Reading an antibody interface on a YlxR family protein

The surface covered by this antibody Fv lies on a YlxR family protein from Candidatus Binatus sp. It consists mainly of two helices, the loop leading into the first, and the tail following the second.

Target sequence: MRRARRSRKNPRRPPPPKMREKNSIHRPQRTCVGCRAQDAKAAMIRIAVVNGHVEVDFEARRKGRGGYLHPTLECVERFVVSKVKEFKALRRKIERPERDRIAAAMKLRLDRNLKVE

Starting binder: VH: QVQLVESGGGVVRPGRSLRLSCAASGFVFFLYPMNWVRQAPGKGLEWVAYISYFGIEIYYRDSVKGRFTISRDDSKNTLYLQMNSLRTEDTAVYYCARLVSDTDPGGELLRYLDVWGLGTTVTVSS VL: DIVMTQSPLSLSVTPGEPASISCRSSQSLVNSKGNNFLDWYLQKPGHSPQLLIYLASNRFSGVPDRFSGSGSGTEYTLKISRVEAEDVGVYYCMQSFQNRLTFGQGTKLEIK

Modelled complex:
């Protein structure tokens, strides 16, 4: 439970504690590159390095290192404006134009599936 | 913090043109479909035009189709409405409005106009 | 286009009493997942419209819980359990079922 009082950031502080440890072979966990929270891989869309560029891996079938991003405006927006120097899951920088392209590709694919019609 | 500011309104004669602008700040503009909504004096809200991400889908109310053109410049965070062949019935306050089109964490589709500008007034009179 | 019809078009309410506004659409606003794409907006005198209710029944952030929305298909209702002076303005329903959005005519709420 988050306390009401604010605390100063400390770079040597341990990661935020989990409510409880999840030990499930069926629910692997990953950190969202947008909101920085852990969640099941199934709740997020994979991004991966392909031929030197980061691409959205909608089917989660590309080989190599992958990052994960919740397909919500909040997380996508946080990813676009992120000040993260290097995304650990991908072991590389993702510059603003590339983050914009990733966000655009994600929204265009997901909006085709979200059309009300 | 999140803000939409319309400009470009004025008083013109029928048959003339005006170009409205809507400057967006405080959010990632290209992630949002955008709309123009107008309100004639003493009347209700009337949707005018819609533009999706990157301008892929564009829709107009029938009464302005062929006369008005909605566009966006994502590099300038600006929405536009080019209004040609203006008529007296186009007299209104014109609002730009941001559409949230998203999925919440439970998978439910969200669609609503959460941020509106203050409006810019267009008066078409002879 | 989907026609949105509000009733009543004008409403005069004693402070503290309830108010109810109806909205009917010319076709169903329900998608294949069961979502009702009907919003309610309030325009206070001299102001831009503001969102109150989305997807028929969800209160937007900061909206008091005396506002509630209900309905499905082609019939929707906005209720205010106890009207306050700050609730004065014009209420609009709007369908977001299509990208060609349409509004109801508006319901002007006044205090007696």
């Amino acid at each position: 439970m988050r306390r009401a009082r604010r605390s100063r950031k400390n770079p040597r502080r341990p990661p935020p504690p989990k409510m409880r440890e999840k030990n499930s072979i069926h629910r692997p966990q990953r950190t969202c590159v947008g909101c920085r929270a852990q969640d099941a891989k199934a709740a997020m869309i994979r991004i991966a390095v392909v031929n030197g560029h980061v691409e959205v891996d909608f089917e989660a079938r590309r080989k190599g290192r992958g990052g994960y991003l919740h397909p919500t405006l909040e997380c996508v927006e946080r990813f676009v404006v992120s000040k993260v120097k290097e995304f650990k899951a991908l072991r590389r920088k993702i510059e603003r134009p590339e983050r914009d392209r990733i966000a655009a590709a994600m929204k265009l694919r997901l909006d085709r599936n979200l059309k009300v019609e | 913090q999140v803000q939409l500011v319309e400009s470009g309104g004025g008083v013109v004669r029928p048959g003339r043109s005006l170009r409205l602008s809507c400057a967006a700040s405080g959010f990632v503009f290209f992630l949002y479909p955008m709309n123009w909504v107008r309100q004639a004096p003493g009347k209700g809200l009337e949707w005018v035009a819609y533009i999706s991400y990157f301008g892929i889908e564009i829709y107009y109310r029938d009464s302005v189709k062929g006369r008005f053109t909605i566009s966006r410049d994502d590099s300038k965070n600006t929405l536009y409405l080019q209004m040609n062949s203006l008529r007296t019935e186009d007299t209104a306050v014109y609002y730009c409005a941001r559409l949230v089109s998203d999925t919440d964490p439970g998978g439910e589709l969200l669609r609503y106009l959460d941020v509106w500008g203050l409006g810019t007034t267009v008066t078409v009179s002879s | 286009d989907i026609v949105m019809t509000q009733s009543p078009l004008s409403l005069s309410v004693t402070p503290g009493e309830p108010a109810s506004i109806s909205c009917r659409s010319s076709q169903s606003l329900v998608n294949s997942k069961g979502n009702n794409f009907l919003d309610w907006y309030l325009q206070k005198p001299g102001h831009s419209p503001q969102l109150l209710i989305y997807l028929a029944s969800n209160r937007f952030s900061g909206v008091p819980d005396r506002f509630s929305g209900s309905g499905s298909g082609t019939e929707y209702t906005l209720k205010i359990s106890r009207v306050e002076a700050e609730d004065v303005g014009v209420y609009y329903c709007m369908q977001s079922f299509q990208n060609r959005l349409t509004f109801g005519q508006g319901t002007k709420l006044e205090i007696k």

Every structure and binding outcome described here is computed, and none is measured. Binder residues are marked heavy or light, and numbering runs sequentially along each chain rather than by an antibody scheme. Each candidate is made from the baseline, the best design so far, and compared with it.

1. Problem: If you try light N31→H in CDR-L1, what outcome for binding do you anticipate? Solution: A predicted improvement, and this candidate becomes the baseline. The asparagine only grazes target V116, while the histidine grazes target K115 as the binder shifts position. The ring may suit this edge of the target's tail, but such faint contacts do not explain the gain.

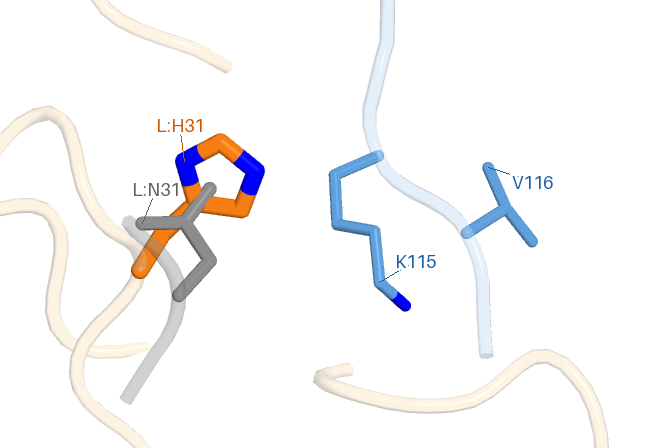
Light N31→H near target K115 and V116, with the old side chain in gray, the new one in orange and target residues in blue. These views use one predicted model apiece and draw its polar contacts as dashes; the description keeps to bonds found in a majority of the models.

2. Problem: Heavy Y112→G in CDR-H3 would impair recognition of the target. True? Solution: True, recognition is predicted to suffer, so the tyrosine stays. Neither residue holds a steady target contact, yet the binder moves: heavy F54 leaves target L108, and heavy D102 loses its salt bridge to target K107. The tyrosine may support the loop from within, a job that flexible glycine cannot do.

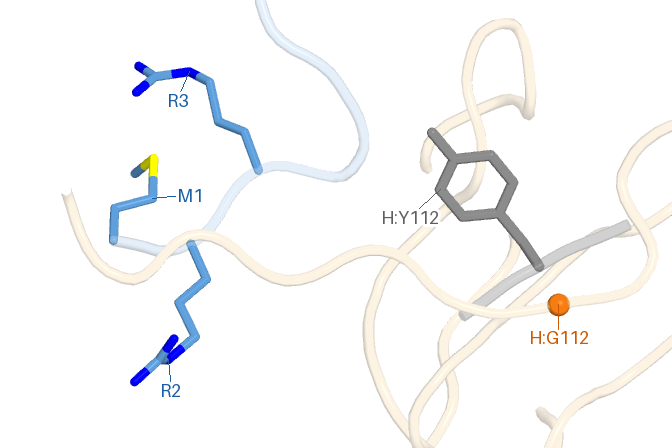
Heavy Y112→G, shown with target M1, R2 and R3.

3. Problem: Is this binder improved by heavy V28→N in CDR-H1? Solution: It appears not; predicted binding worsens greatly, and the mutation is dropped. Valine rests against target E77 and V80 and makes a backbone hydrogen bond to that glutamate. With asparagine, the binder cannot be placed reliably. A likely reading is that a polar amide is a poor partner for this nonpolar spot on the first helix.

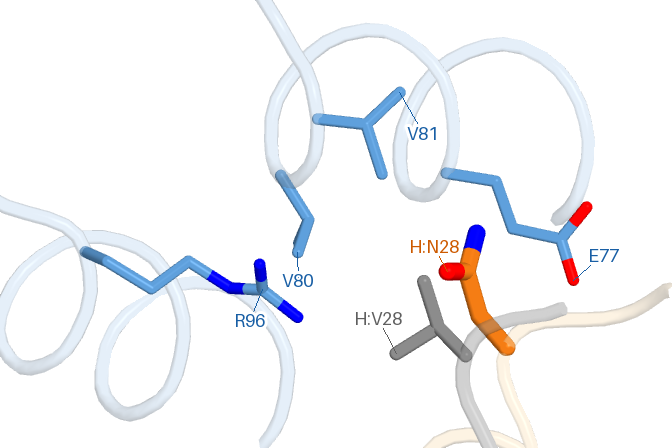
Heavy V28→N, shown with target E77, V80, V81 and R96.

4. Problem: What do you expect for binding from heavy Y32→V, also in CDR-H1? Solution: A large predicted decline, so the baseline stands. Tyrosine lies against target L73 and E77 and hydrogen bonds to the latter. The valine candidate gives no trustworthy bound arrangement. Valine has neither the reach nor the hydroxyl of tyrosine, and either loss could be responsible.

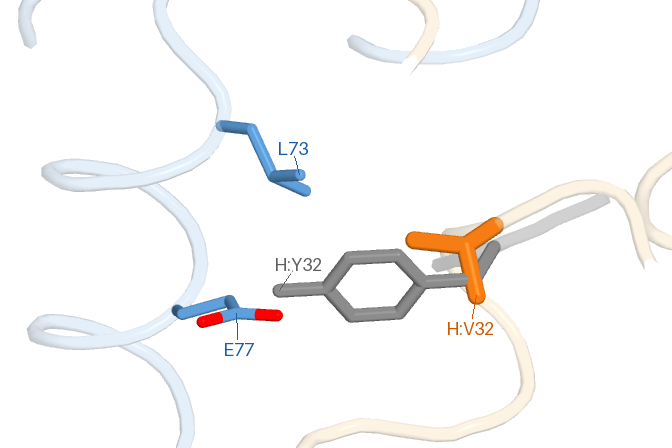
Heavy Y32→V beside target L73 and E77.

5. Problem: Heavy P105→R in CDR-H3 would impair recognition. True? Solution: Not true; modelled recognition improves, and the arginine joins the baseline. Proline only brushes target R8, whereas arginine settles against target H70, in the loop before the first helix, and the binder repositions. The longer reach plausibly helps, although releasing the backbone constraint of proline could also contribute.

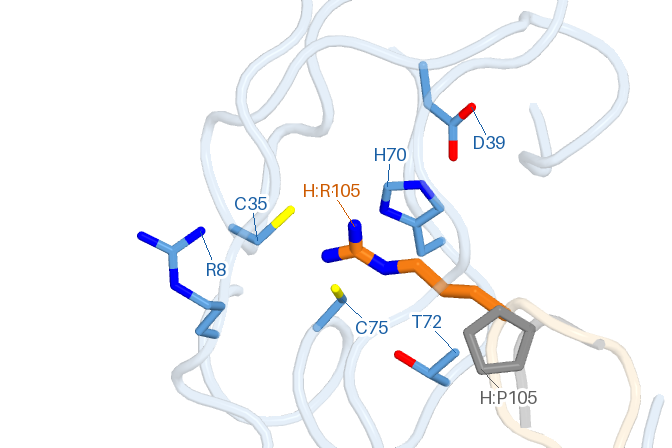
Heavy P105→R, shown with target R8, C35, D39, H70, T72 and C75.

6. Problem: Is the binder improved by heavy Y53→H in CDR-H2? Solution: It appears not; predicted binding is about the same, and the baseline is unchanged. Both rings lie against target K107 and D111 and hydrogen bond to the aspartate, so one polar ring seems to stand in for the other. Heavy L31 also gains contact with target K107, without evident benefit.

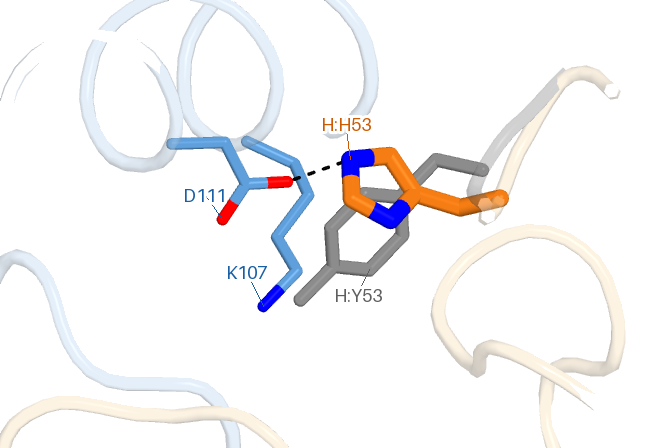
Heavy Y53→H beside target K107 and D111.

7. Problem: If you try light Q98→R in CDR-L3, what do you anticipate? Solution: Essentially no change in computed binding, so glutamine remains. It already contacts target E117, and arginine keeps that contact while adding a salt bridge. A charge pair at the very end of the target chain may gain little, since water competes for both partners.

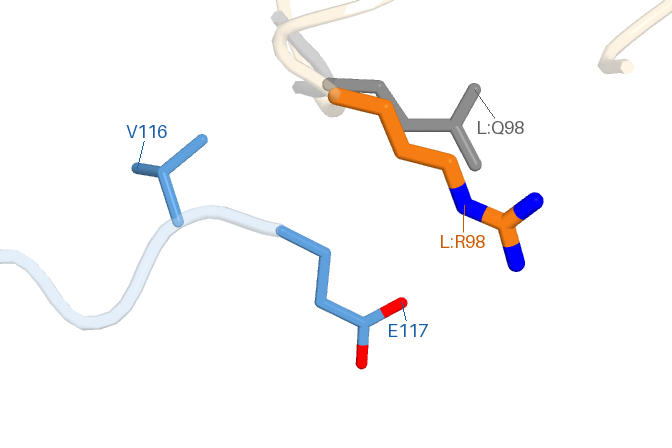
Light Q98→R beside target V116 and E117.

8. Problem: Heavy F54→H in CDR-H2 would impair recognition. True? Solution: Not true; predicted recognition stays steady, and the baseline keeps phenylalanine. That residue covers target A104 and L108 on the second helix, while histidine only skims the leucine in a shifted complex. Thinner nonpolar contact would ordinarily carry a cost, so the contacts leave this tolerance unexplained.

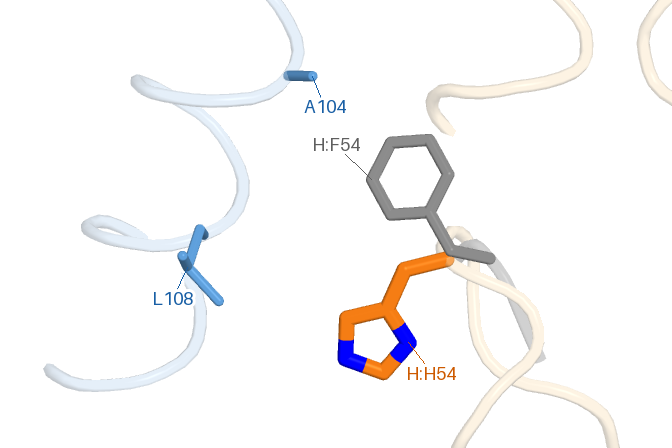
Heavy F54→H beside target A104 and L108.

9. Problem: Does heavy Y53→A improve the binder? Solution: It appears so; predicted binding improves, and this becomes the baseline. Alanine keeps contact with target K107 but gives up the tyrosine's packing and hydrogen bond with target D111. As the binder resettles, heavy L31 reaches target A103 and K107, and heavy F54 also meets that lysine. Since histidine here only matches tyrosine, the inference is that removing a ring allows a better fit against the helix.

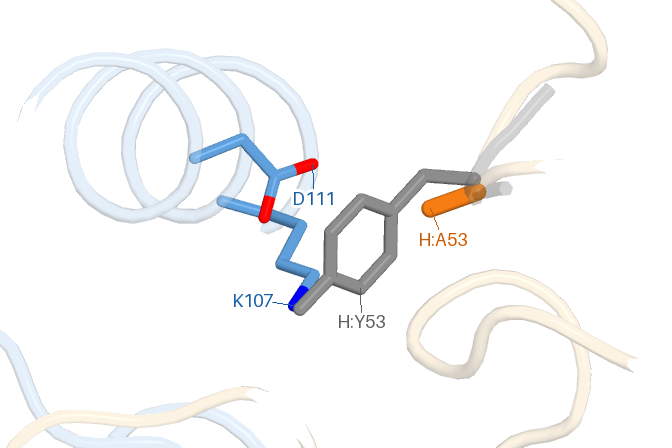
Heavy Y53→A beside target K107 and D111.

10. Problem: What outcome do you anticipate from heavy E57→A in CDR-H2? Solution: Essentially no change in predicted binding, and glutamate stays. Its salt bridge to target K115 disappears, and alanine finds no lasting partner. Elsewhere, heavy R105 pairs with target D39, and light N99 replaces light Q98 against target E117, adding a hydrogen bond between backbones. These gains may offset the loss, or the original bridge may be worth little.

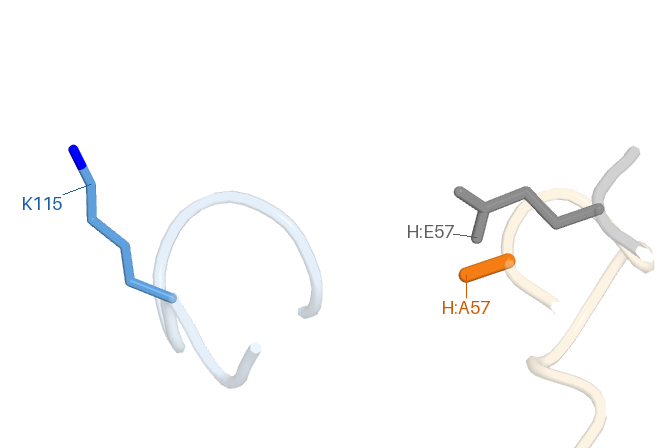
Heavy E57→A beside target K115.

11. Problem: Heavy R111→K in CDR-H3 would impair recognition. True? Solution: Not true; computed recognition holds level, and the baseline stands. Arginine leans on target V116, while lysine makes no consistent contact. The binder shifts, light F97 takes up contact with that valine, and light Q98 leaves target E117. The tail seems to accept more than one arrangement of partners.

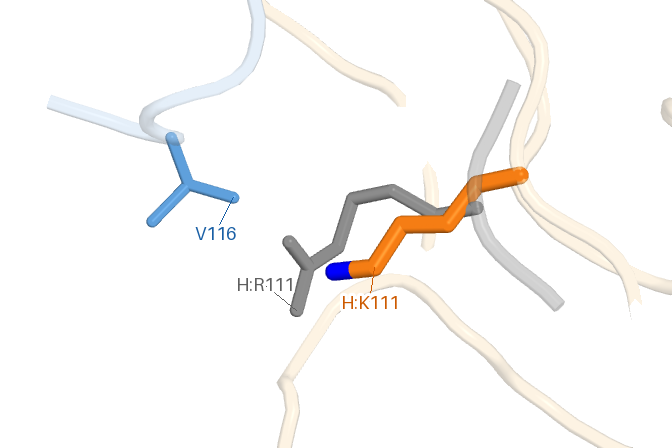
Heavy R111→K beside target V116.

12. Problem: Is the binder improved by heavy F30→Y in CDR-H1? Solution: It appears not; the prediction hardly moves, and phenylalanine is retained. Its ring spans target D100, A103 and A104. Tyrosine keeps the first two contacts and hydrogen bonds to the aspartate, but loses the third. This looks like an even trade of nonpolar contact for polar contact.

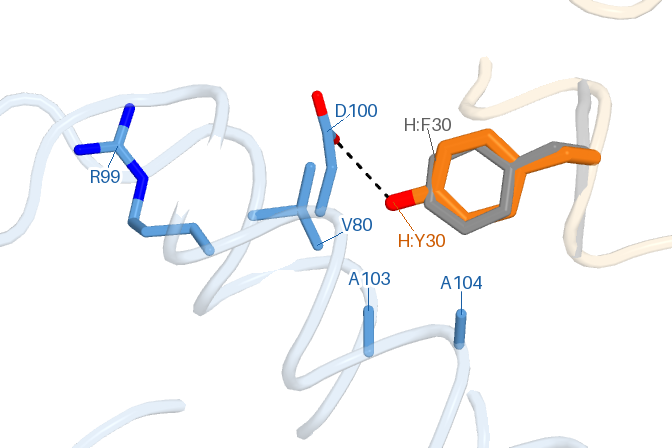
Heavy F30→Y, shown with target V80, R99, D100, A103 and A104.

13. Problem: If you try heavy T103→Q in CDR-H3, what happens to binding? Solution: Essentially nothing in the model, so threonine stays. It lightly touches target P71, T72 and L114, whereas the longer glutamine rests on target L110. The binder also moves, and light Q98 loses target E117. Contact appears to be redistributed with no net benefit.

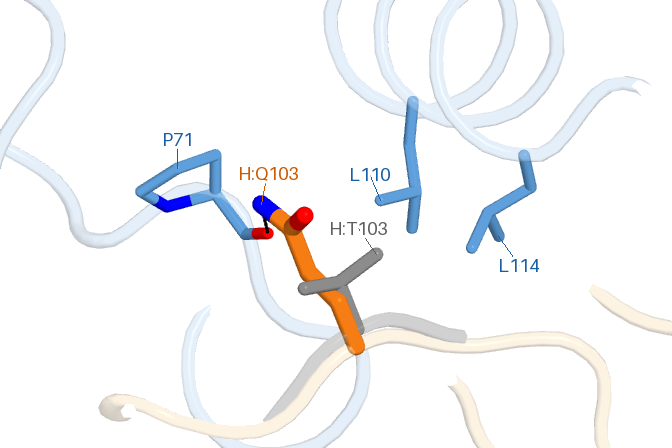
Heavy T103→Q, shown with target P71, L110 and L114.

14. Problem: Heavy D102→T in CDR-H3 would impair recognition. True? Solution: Not true; recognition is predicted to stay steady, and aspartate remains. Both residues contact target L73 and hydrogen bond to its backbone, though threonine loses contact with target T72. A short polar side chain seems sufficient at the start of this helix, with or without a negative charge.

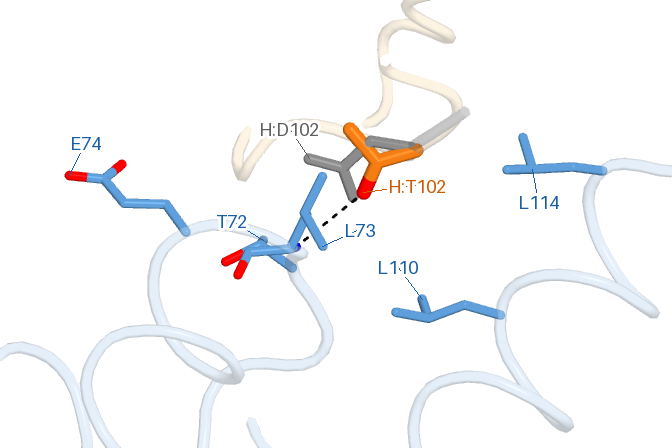
Heavy D102→T, shown with target T72, L73, E74, L110 and L114.

15. Problem: Does heavy A53→G improve the binder? Solution: It appears not; predicted binding is about the same, and alanine is kept. Glycine gives up the contact with target K107, heavy F54 also leaves that lysine, and heavy L31 leaves target A103. Because these losses cost so little, the earlier gain from alanine probably owes more to shedding bulk than to those particular contacts.

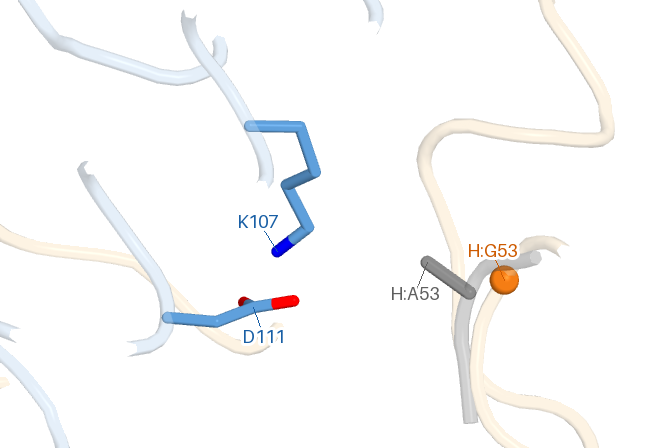
Heavy A53→G beside target K107 and D111.

16. Problem: What do you anticipate from heavy S101→M in CDR-H3? Solution: Essentially no change in predicted binding, so serine stays. Both residues make a backbone hydrogen bond to target K107, and methionine adds packing against target D111 and L114 as the binder shifts. The cost of ordering a long, flexible side chain may cancel the value of the added contact.

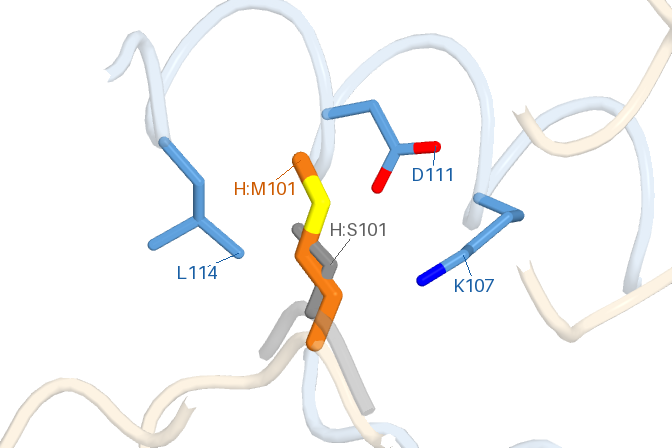
Heavy S101→M, shown with target K107, D111 and L114.

The best design overall carries light N31→H, heavy P105→R and heavy Y53→A. It is predicted to bind far better than the starting binder, and its interface is modelled with confidence.

Final binder: VH: QVQLVESGGGVVRPGRSLRLSCAASGFVFFLYPMNWVRQAPGKGLEWVAYISAFGIEIYYRDSVKGRFTISRDDSKNTLYLQMNSLRTEDTAVYYCARLVSDTDRGGELLRYLDVWGLGTTVTVSS VL: DIVMTQSPLSLSVTPGEPASISCRSSQSLVHSKGNNFLDWYLQKPGHSPQLLIYLASNRFSGVPDRFSGSGSGTEYTLKISRVEAEDVGVYYCMQSFQNRLTFGQGTKLEIK

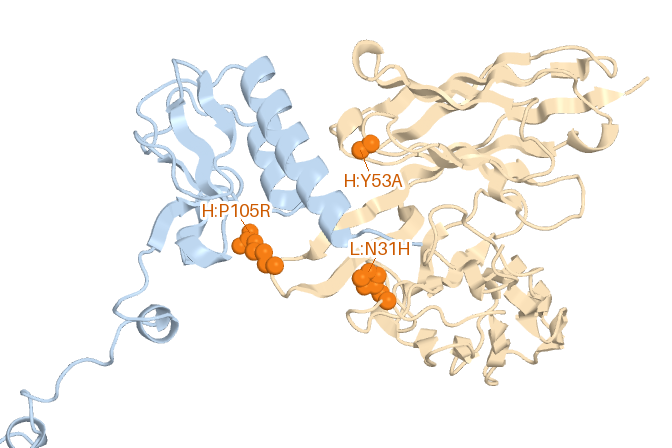
The whole final complex, with the target in pale blue, the binder in pale orange and the side chains that differ from the start as orange spheres.

What does this target want from a binder? On the first helix, the predictions favor nonpolar heavy V28 against target E77 and V80, and aromatic, hydrogen-bonding heavy Y32 against target L73 and E77, while heavy L31 bridges to the second helix. There they favor a small residue at heavy position 53, facing target K107, accompanied by rings at heavy positions 30 and 54, whose exact identity seems less critical.

In CDR-H3, the predictions favor arginine at heavy position 105, reaching target H70, and accept either short polar residue tried at heavy position 102. Near the tail they prefer histidine at light position 31, for unclear reasons, and are largely indifferent to adding or removing a salt bridge. They argue against asparagine at heavy position 28, valine at heavy position 32, a bulky ring at heavy position 53, and glycine in place of heavy Y112, which appears to matter even without a steady hold on the target.